# A nanobody against a Chitinophaga immunity protein

The starting design is a 126-residue nanobody (VHH) that rests its CDR2 and CDR3 loops against immunity protein 50 of a polymorphic toxin system from Chitinophaga.

Target sequence: MSKEIIDKINSITKGLHFFEFSVLSYKKGILEIAGSKDMIYYRNIKIIFRDVYAIIGTLEWKIIPDELCVDVIPYEDAKDLTSGYWFYSDLSVFKFNCDDTLPTYIIAKTIELEEQLLAQYELE

Starting nanobody: DVQLVESGGGLVQAGGSLRVSCAASGRTFSTHAMGWFRQAPGKEREFVAAITALYGLTYYADSVKGRFTISRDSAKNTVYLQMNSLKPEDTAVYYCAAMSSRLISLLPERDAYDYWGQGTQVTVSS

Co-folded model of the target and the binder:
Amino acid sequence: MSKEIIDKINSITKGLHFFEFSVLSYKKGILEIAGSKDMIYYRNIKIIFRDVYAIIGTLEWKIIPDELCVDVIPYEDAKDLTSGYWFYSDLSVFKFNCDDTLPTYIIAKTIELEEQLLAQYELE
Amino acid sequence: DVQLVESGGGLVQAGGSLRVSCAASGRTFSTHAMGWFRQAPGKEREFVAAITALYGLTYYADSVKGRFTISRDSAKNTVYLQMNSLKPEDTAVYYCAAMSSRLISLLPERDAYDYWGQGTQVTVSS
């Protein structure tokens, strides 16, 4: 399921020159991230991570055009991000490729995608 | 009110192709993800394919990937399932379904679908 969600997120951003992500909230192990072509007026998607162990990076970032915006990376590529013992759990490492900054990593059990119909933060 | 009406079922030889259609009434088509499920005799209803309301994202059961294509026509409020390279094990009643949730993880989940058609029979002979 996670790989399929990753593929769908990447399909939404494919071919775009601009798309940005912003952390909306973190509460009780649930991290919500907005994605938008125009964050001031719209929220195009919401990404939901559950059972979050770590957030490493920035709270906002932009896609790199013509690259995957997010992928799941192997433990061996991620082992230096933390103390290294989380790999005994059922967690995954989600890497966001970020324009003009270091990647943002989310270490969590699951990823979820919600399509957004309505604009503006009043729907949060 | 939401009504879903399937059509296009029939008998086809193995290796052949068939397209089934689902006409949706009301605003369901523009606000709901649409899915196809199937049920063979003596088996539970299983997921086949789905397409989302906003971005037209598609999702397929492993058993049909590469052979079946789901698509939508917003002007006609209709979703299609193009079935190619048909096999006898594809024989089933095919059901159209709709769900209001926009969570992508729910697309294969039968219990997430709020509305169902009456089904159309597809029979694949060897």
């Amino acid at each position: 399921m996670s790989k399929e969600i990753i593929d769908k997120i990447n399909s939404i951003t494919k071919g775009l020159h601009f798309f940005e992500f912003s952390v909306l909230s973190y509460k009780k192990g649930i991290l919500e991230i907005a994605g938008s072509k125009d964050m001031i007026y719209y929220r195009n998607i919401k990404i939901i991570f559950r059972d979050v162990y770590a957030i490493i990076g920035t709270l906002e970032w932009k896609i790199i055009p013509d690259e995957l915006c997010v992928d799941v990376i192997p433990y061996e590529d991620a082992k230096d991000l933390t103390s290294g013992y989380w790999f005994y759990s059922d967690l995954s490492v989600f890497k966001f490729n970020c324009d003009d900054t270091l990647p943002t990593y989310i270490i969590a059990k699951t990823i979820e995608l919600e399509e957004q119909l309505l604009a503006q933060y009043e729907l949060e | 009110d939401v009504q879903l009406v399937e059509s296009g079922g029939g008998l086809v030889q193995a290796g052949g192709s068939l397209r089934v259609s689902c006409a949706a009434s009301g605003r369901t088509f523009s606000t709901h993800a649409m899915g196809w499920f199937r049920q063979a005799p003596g088996k539970e209803r299983e997921f086949v394919a789905a397409i989302t309301a906003l971005y037209g994202l598609t999702y397929y059961a492993d058993s049909v990937k590469g052979r079946f294509t789901i698509s939508r026509d917003s002007a006609k409020n209709t979703v299609y399932l193009q079935m190619n390279s048909l096999k006898p094990e594809d024989t089933a009643v095919y059901y159209c379904a709709a769900m209001s949730s926009r969570l992508i993880s729910l697309l294969p989940e039968r219990d997430a679908y709020d509305y169902w058609g009456q089904g159309t029979q597809v029979t694949v002979s060897s």

Numbering runs sequentially along each chain, without an antibody scheme. All structures and binding effects here are computed rather than measured.

In CDR3, the binder's Arg102 and Ile104 pair backbone to backbone with a target strand at Glu115 and Leu113, while Ile104 also reaches Ile5 on a target helix. In CDR2, Thr52, Leu54 and Tyr55 gather around target Glu115. Each candidate is built on the current lead, initially this design.

## The two loops and the target's glutamates

Candidate 1 combines Tyr55→Gly and Ser105→Asp. The tyrosine packs against and hydrogen-bonds to target Asn44 and Glu115, and the serine bonds to target Glu112. The pair is predicted to render the binder less potent at binding than the current lead. No reliable pose emerges. Losing the ring or placing an acid beside Glu112 could each be responsible.

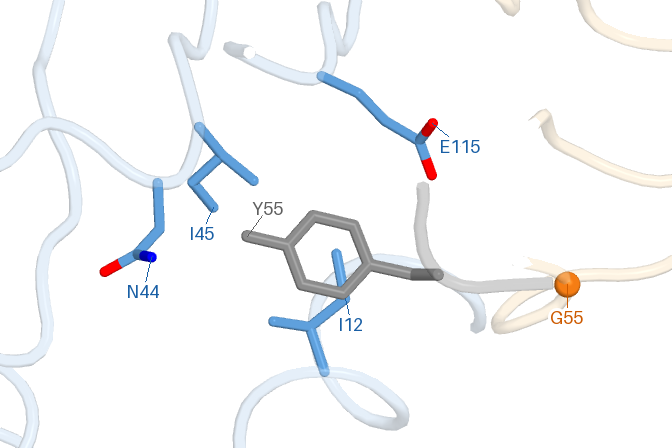
Tyr55→Gly, overlaid on the earlier pose near target Asn44 and Glu115, with the old side chain gray, the new one orange and target residues blue. Each close-up shows one of several predicted models, with close polar atoms joined by dashes; the discussion ignores those that don't recur across predictions.

Candidate 2 carries Ala53→Arg, Tyr55→Gln and Arg102→His. Ala53 only grazes target Glu115, Tyr55 holds Asn44 and Glu115, and Arg102 lies against Glu115 and Leu117. Set against the current lead, this variant is a weaker binder in the prediction. Its placement is uncertain, so contacts cannot tell us why.

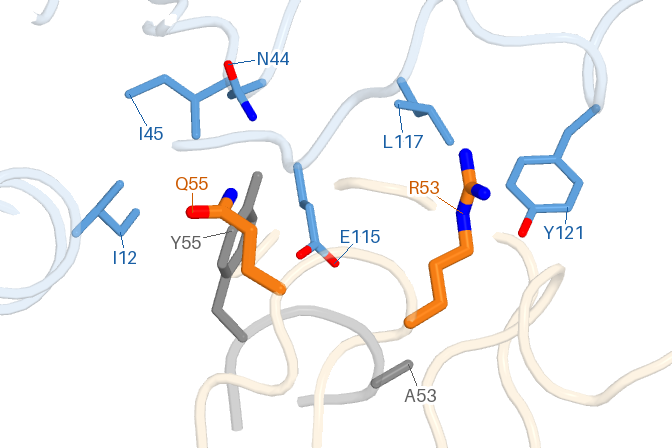
Tyr55→Gln and Ala53→Arg, with target Asn44, Glu115, Leu117 and Tyr121.

Candidate 3, Tyr59→Phe, removes the hydroxyl from a residue that hydrogen-bonds to target Glu4. Compared with the current lead, it shows essentially no change in computed affinity and is not kept. Phe59 rests on target Glu4 and Lys8, and binder Tyr55 loses its bond to the Asn44 backbone. Neither lost bond appears essential.

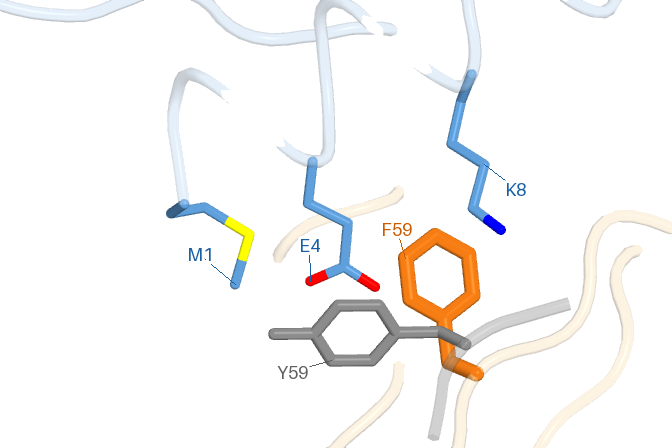
Tyr59→Phe beside target Met1, Glu4 and Lys8.

Candidate 4 makes Ser105→Asn, at the serine bonded to target Glu112. This substitution is predicted to make the binder far more potent at binding, and it becomes the current lead. Asn105 packs against target Ile5 and Glu112 and hydrogen-bonds to the backbone of Ile111 and Leu113. Elsewhere, binder Ile104 gains contact with target Lys8, while Tyr55 and Tyr59 lose their bonds to the Asn44 backbone and Glu4. A neutral amide both donates and accepts hydrogen bonds, which probably suits an exposed strand edge.

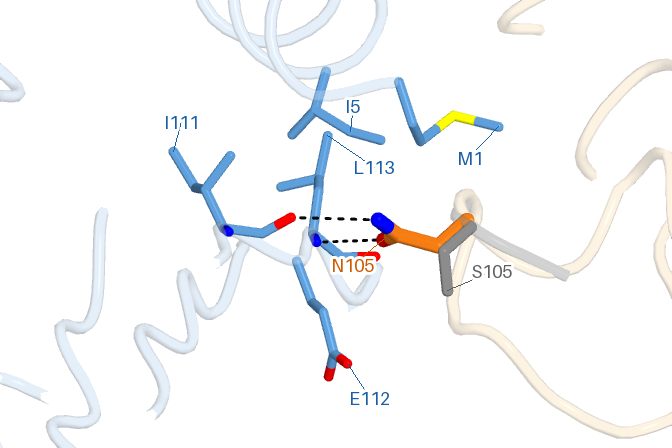
Ser105→Asn with target Ile5, Ile111, Glu112 and Leu113.

## The Ile12 and Ile45 patch and its surroundings

Candidate 5 pairs Tyr55→His with Leu103→Ile. Tyr55 now sits against target Ile12, Ile45 and Glu115, and Leu103 against Glu114. The variant is modelled as a much weaker binder than the current lead. His55 touches target Ile12 and Asn44 and bonds to Glu115, but leaves Ile45. Ile103 keeps its predecessor's contact, while binder Ile104 loses target Ile5. Poorer hydrophobic packing in either loop may explain the drop.

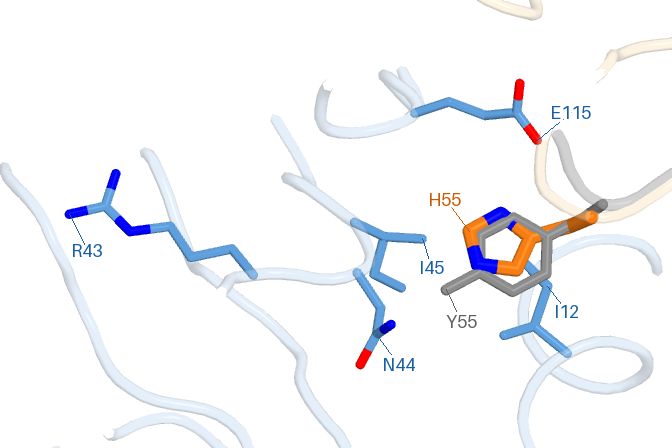
Tyr55→His among target Ile12, Asn44, Ile45 and Glu115.

Candidate 6 changes that same tyrosine alone, Tyr55→Phe. Predicted affinity is about that of the current lead, which stays. Phe55 retains target Ile12, Ile45 and Glu115 and adds Asn44, while binder Ile104 trades target Lys8 for Glu115. The ring seems to matter here, and the hydroxyl looks dispensable.

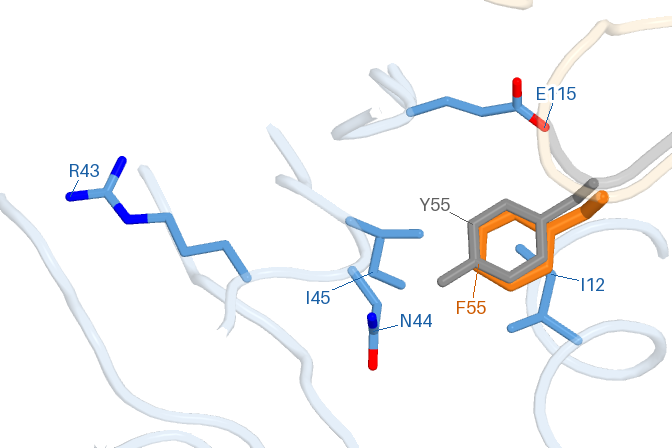
Tyr55→Phe among target Ile12, Asn44, Ile45 and Glu115.

Candidate 7 combines Leu54→Phe, Tyr55→Phe and Ile104→Val. Leu54 touches target Glu115, Tyr55 covers the isoleucine patch, and Ile104 meets target Ile5, Lys8 and Leu113. The binder is expected to be more potent at binding than the current lead, and all three substitutions carry forward. Phe54 extends onto target Gln116 and Leu117, Phe55 adds Asn44, and Val104 gives up Lys8 but preserves the strand pairing. Since Tyr55→Phe alone is neutral, broader packing at 54 is a plausible cause, though it is not isolated.

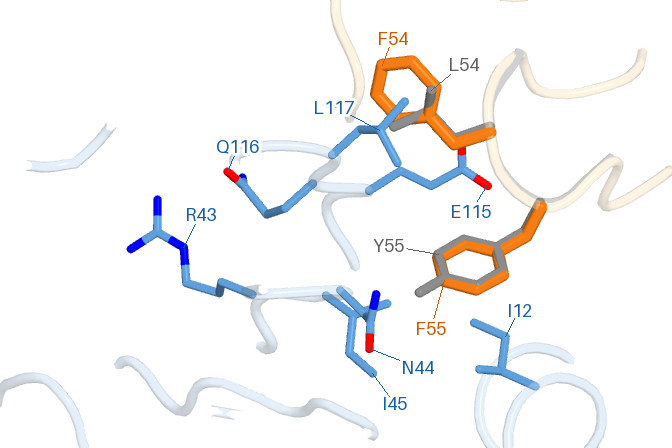
Tyr55→Phe and Leu54→Phe, with target Ile12, Ile45, Glu115, Gln116 and Leu117.

## The rim near Glu4 and Lys8

Candidate 8 carries Tyr59→Ser and Glu109→Arg. Tyr59 leans on target Glu4, whereas binder Glu109 has no lasting contact. The variant is a stronger predicted binder than the current lead and replaces it. Ser59 merely brushes target Lys8, Arg109 finds no steady partner, and binder Val104 picks up Lys8. These contacts explain little, although replacing an acid with a base might help near an acidic target.

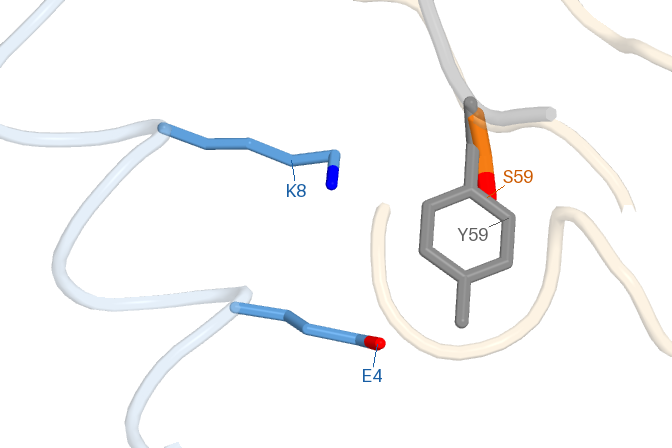
Tyr59→Ser beside target Glu4 and Lys8.

## Around Glu115 and along its strand

Candidate 9 makes Phe54→Gly, Phe55→Tyr and Leu57→Tyr. Phe54 covers target Glu115 through Leu117, Phe55 the isoleucine patch, and Leu57 target Lys8 and Ile12. Compared with the current lead, the binder shows a large loss of predicted affinity. It has no dependable pose. Tyrosine is tolerated at 55 in earlier designs, so suspicion falls on the missing ring at 54 or added bulk at 57.

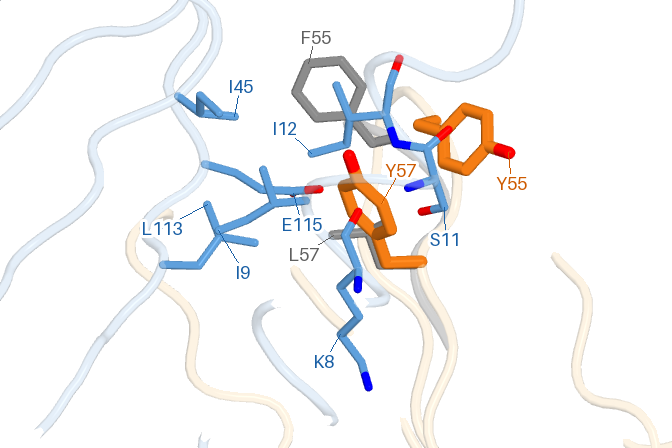
Phe55→Tyr and Leu57→Tyr, overlaid on the earlier pose near target Lys8, Ile12, Ile45 and Glu115.

Candidate 10 brings Phe55→Met, Arg102→Phe and Asn105→Lys. The old residues respectively engage the target's isoleucine patch, Glu115, and the backbone of Ile111 and Leu113. Together the substitutions are predicted to leave the binder far less potent at binding than the current lead. Its position is unresolved. Lysine cannot reproduce the amide's bonding pattern, but any of the three could contribute.

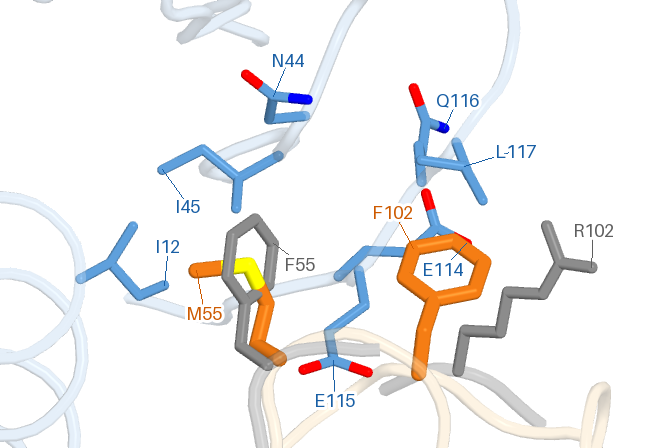
Phe55→Met and Arg102→Phe, overlaid on the earlier pose near target Ile12, Ile45, Glu115 and Leu117.

Candidate 11, Thr52→Glu, replaces a small residue that touches and hydrogen-bonds to target Glu115. Against the current lead, this variant is computed to be a much weaker binder. No convincing pose is found. The likely problem is a longer, negatively charged side chain pressed toward another carboxylate.

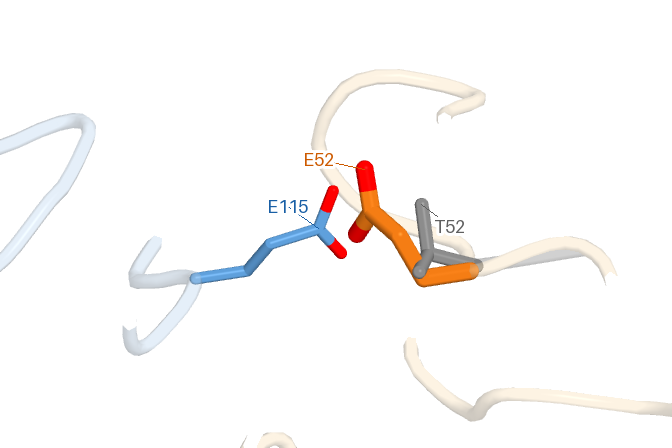
Thr52→Glu, overlaid on the earlier pose beside target Glu115.

Candidate 12 combines Thr52→His, Phe54→Ser and Val104→Tyr. Thr52 and Phe54 both hold target Glu115, while Val104 nestles among target Ile5, Lys8 and Leu113. Modelled affinity falls steeply from that of the current lead, and the binder cannot be placed with confidence. Crowding at 52 or 104 and lost packing at 54 are all possible causes.

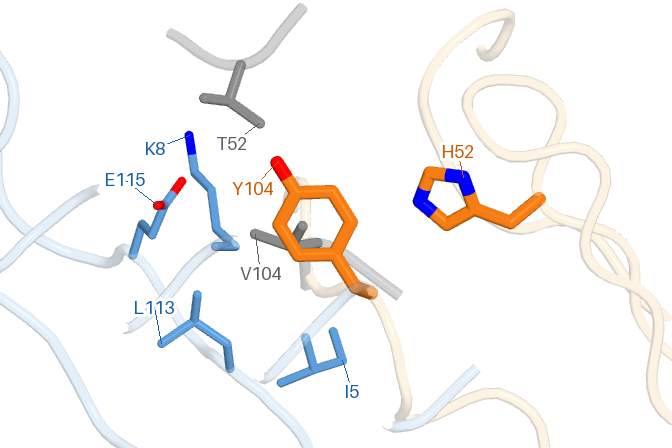
Val104→Tyr and Thr52→His, with target Ile5, Lys8, Leu113 and Glu115.

Candidate 13 carries Phe54→Trp, Phe55→Asp and Val104→Ser, at residues whose target partners include Leu117, Ile45 and Leu113, respectively. These are expected to make the binder much less potent at binding than the current lead. Without a trustworthy pose, we can only infer that polar groups at 55 and 104 suit their hydrophobic neighbours poorly. Tryptophan's own effect is unknown.

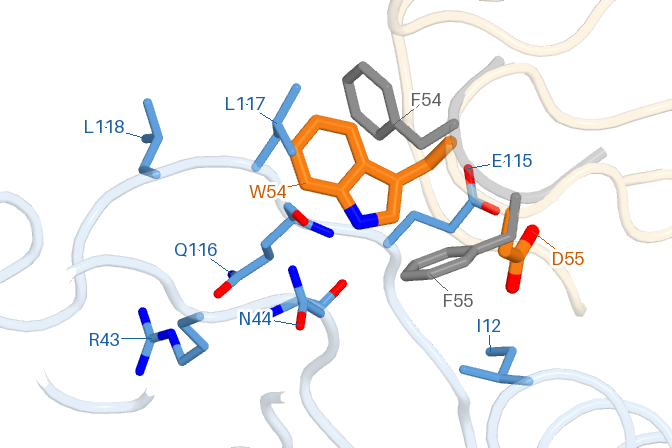
Phe55→Asp and Phe54→Trp, overlaid on the earlier pose near target Ile12, Asn44, Glu115 and Leu117.

## Where CDR2 meets the helix

Candidate 14 pairs Phe54→Gly with Leu57→Ile. The phenylalanine spans target Glu115 through Leu117, and the leucine rests on Lys8 and Ile12. The variant is a weaker predicted binder than the current lead. Gly54 bonds through its backbone to target Arg43 and Glu115, Ile57 keeps the helix contacts and adds Glu115, and binder Arg102 gains target Leu117. These additions may fail to repay the lost aromatic packing, though the two substitutions cannot be separated.

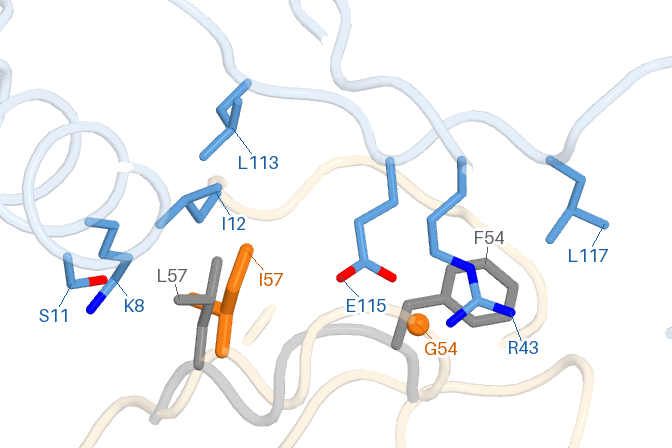
Leu57→Ile and Phe54→Gly, with target Lys8, Ile12, Arg43, Glu115 and Leu117.

Candidate 15 makes Leu57→Ser and Thr58→Ile. Leu57 lies on target Lys8 and Ile12, while Thr58 scarcely reaches Lys8. In comparison with the current lead, the binder shows a large loss of computed affinity. Ser57 keeps target Lys8 and bonds to Glu115 but abandons Ile12, and Ile58 remains peripheral. Binder Val104 gains contact with Glu115, while Phe54 loses its backbone bond to it. The new polar contact probably cannot replace the lost packing and backbone bond.

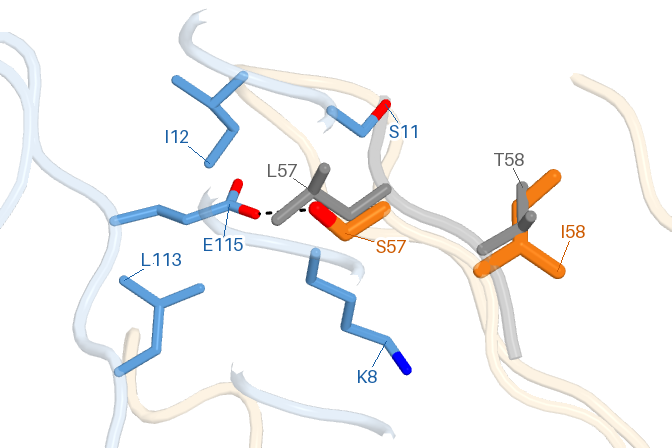
Leu57→Ser and Thr58→Ile, with target Lys8, Ser11, Ile12 and Glu115.

## What the target wants from a binder

The best design overall is candidate 8, which carries Leu54→Phe, Tyr55→Phe, Tyr59→Ser, Ile104→Val, Ser105→Asn and Glu109→Arg. It is predicted to bind far better than the start, with moderate confidence in the modelled interface.

Final nanobody: DVQLVESGGGLVQAGGSLRVSCAASGRTFSTHAMGWFRQAPGKEREFVAAITAFFGLTSYADSVKGRFTISRDSAKNTVYLQMNSLKPEDTAVYYCAAMSSRLVNLLPRRDAYDYWGQGTQVTVSS

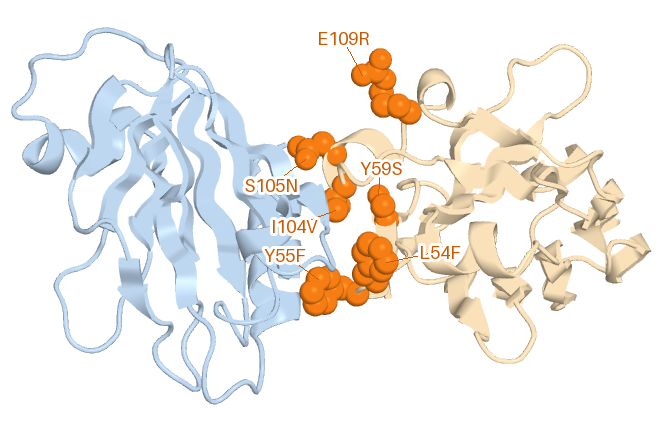
The final complex, with the target pale blue, the binder pale orange and side chains that differ from the start as orange spheres.

The predictions favor a CDR3 that follows the target strand from Ile111 to Glu115, with backbone pairing from binder positions 102 and 104. They favor asparagine at 105, the only gain traced to a single substitution, and a branched aliphatic residue, valine or isoleucine, at 104.

In CDR2 they favor a small hydrogen-bonding threonine at 52 facing target Glu115, phenylalanine at 54 over Gln116 and Leu117, phenylalanine or tyrosine at 55 against Ile12 and Ile45, and leucine at 57 against the helix. Binder position 59 appears permissive.

The clearest thing to avoid is an acid at 52. Evidence from combined substitutions also argues against charge at 105, glycine or serine at 54, losing the six-membered ring at 55, and serine or tyrosine at 57 or 104. An extra hydrogen bond is no reason to expect tighter binding if hydrophobic packing is lost along the way.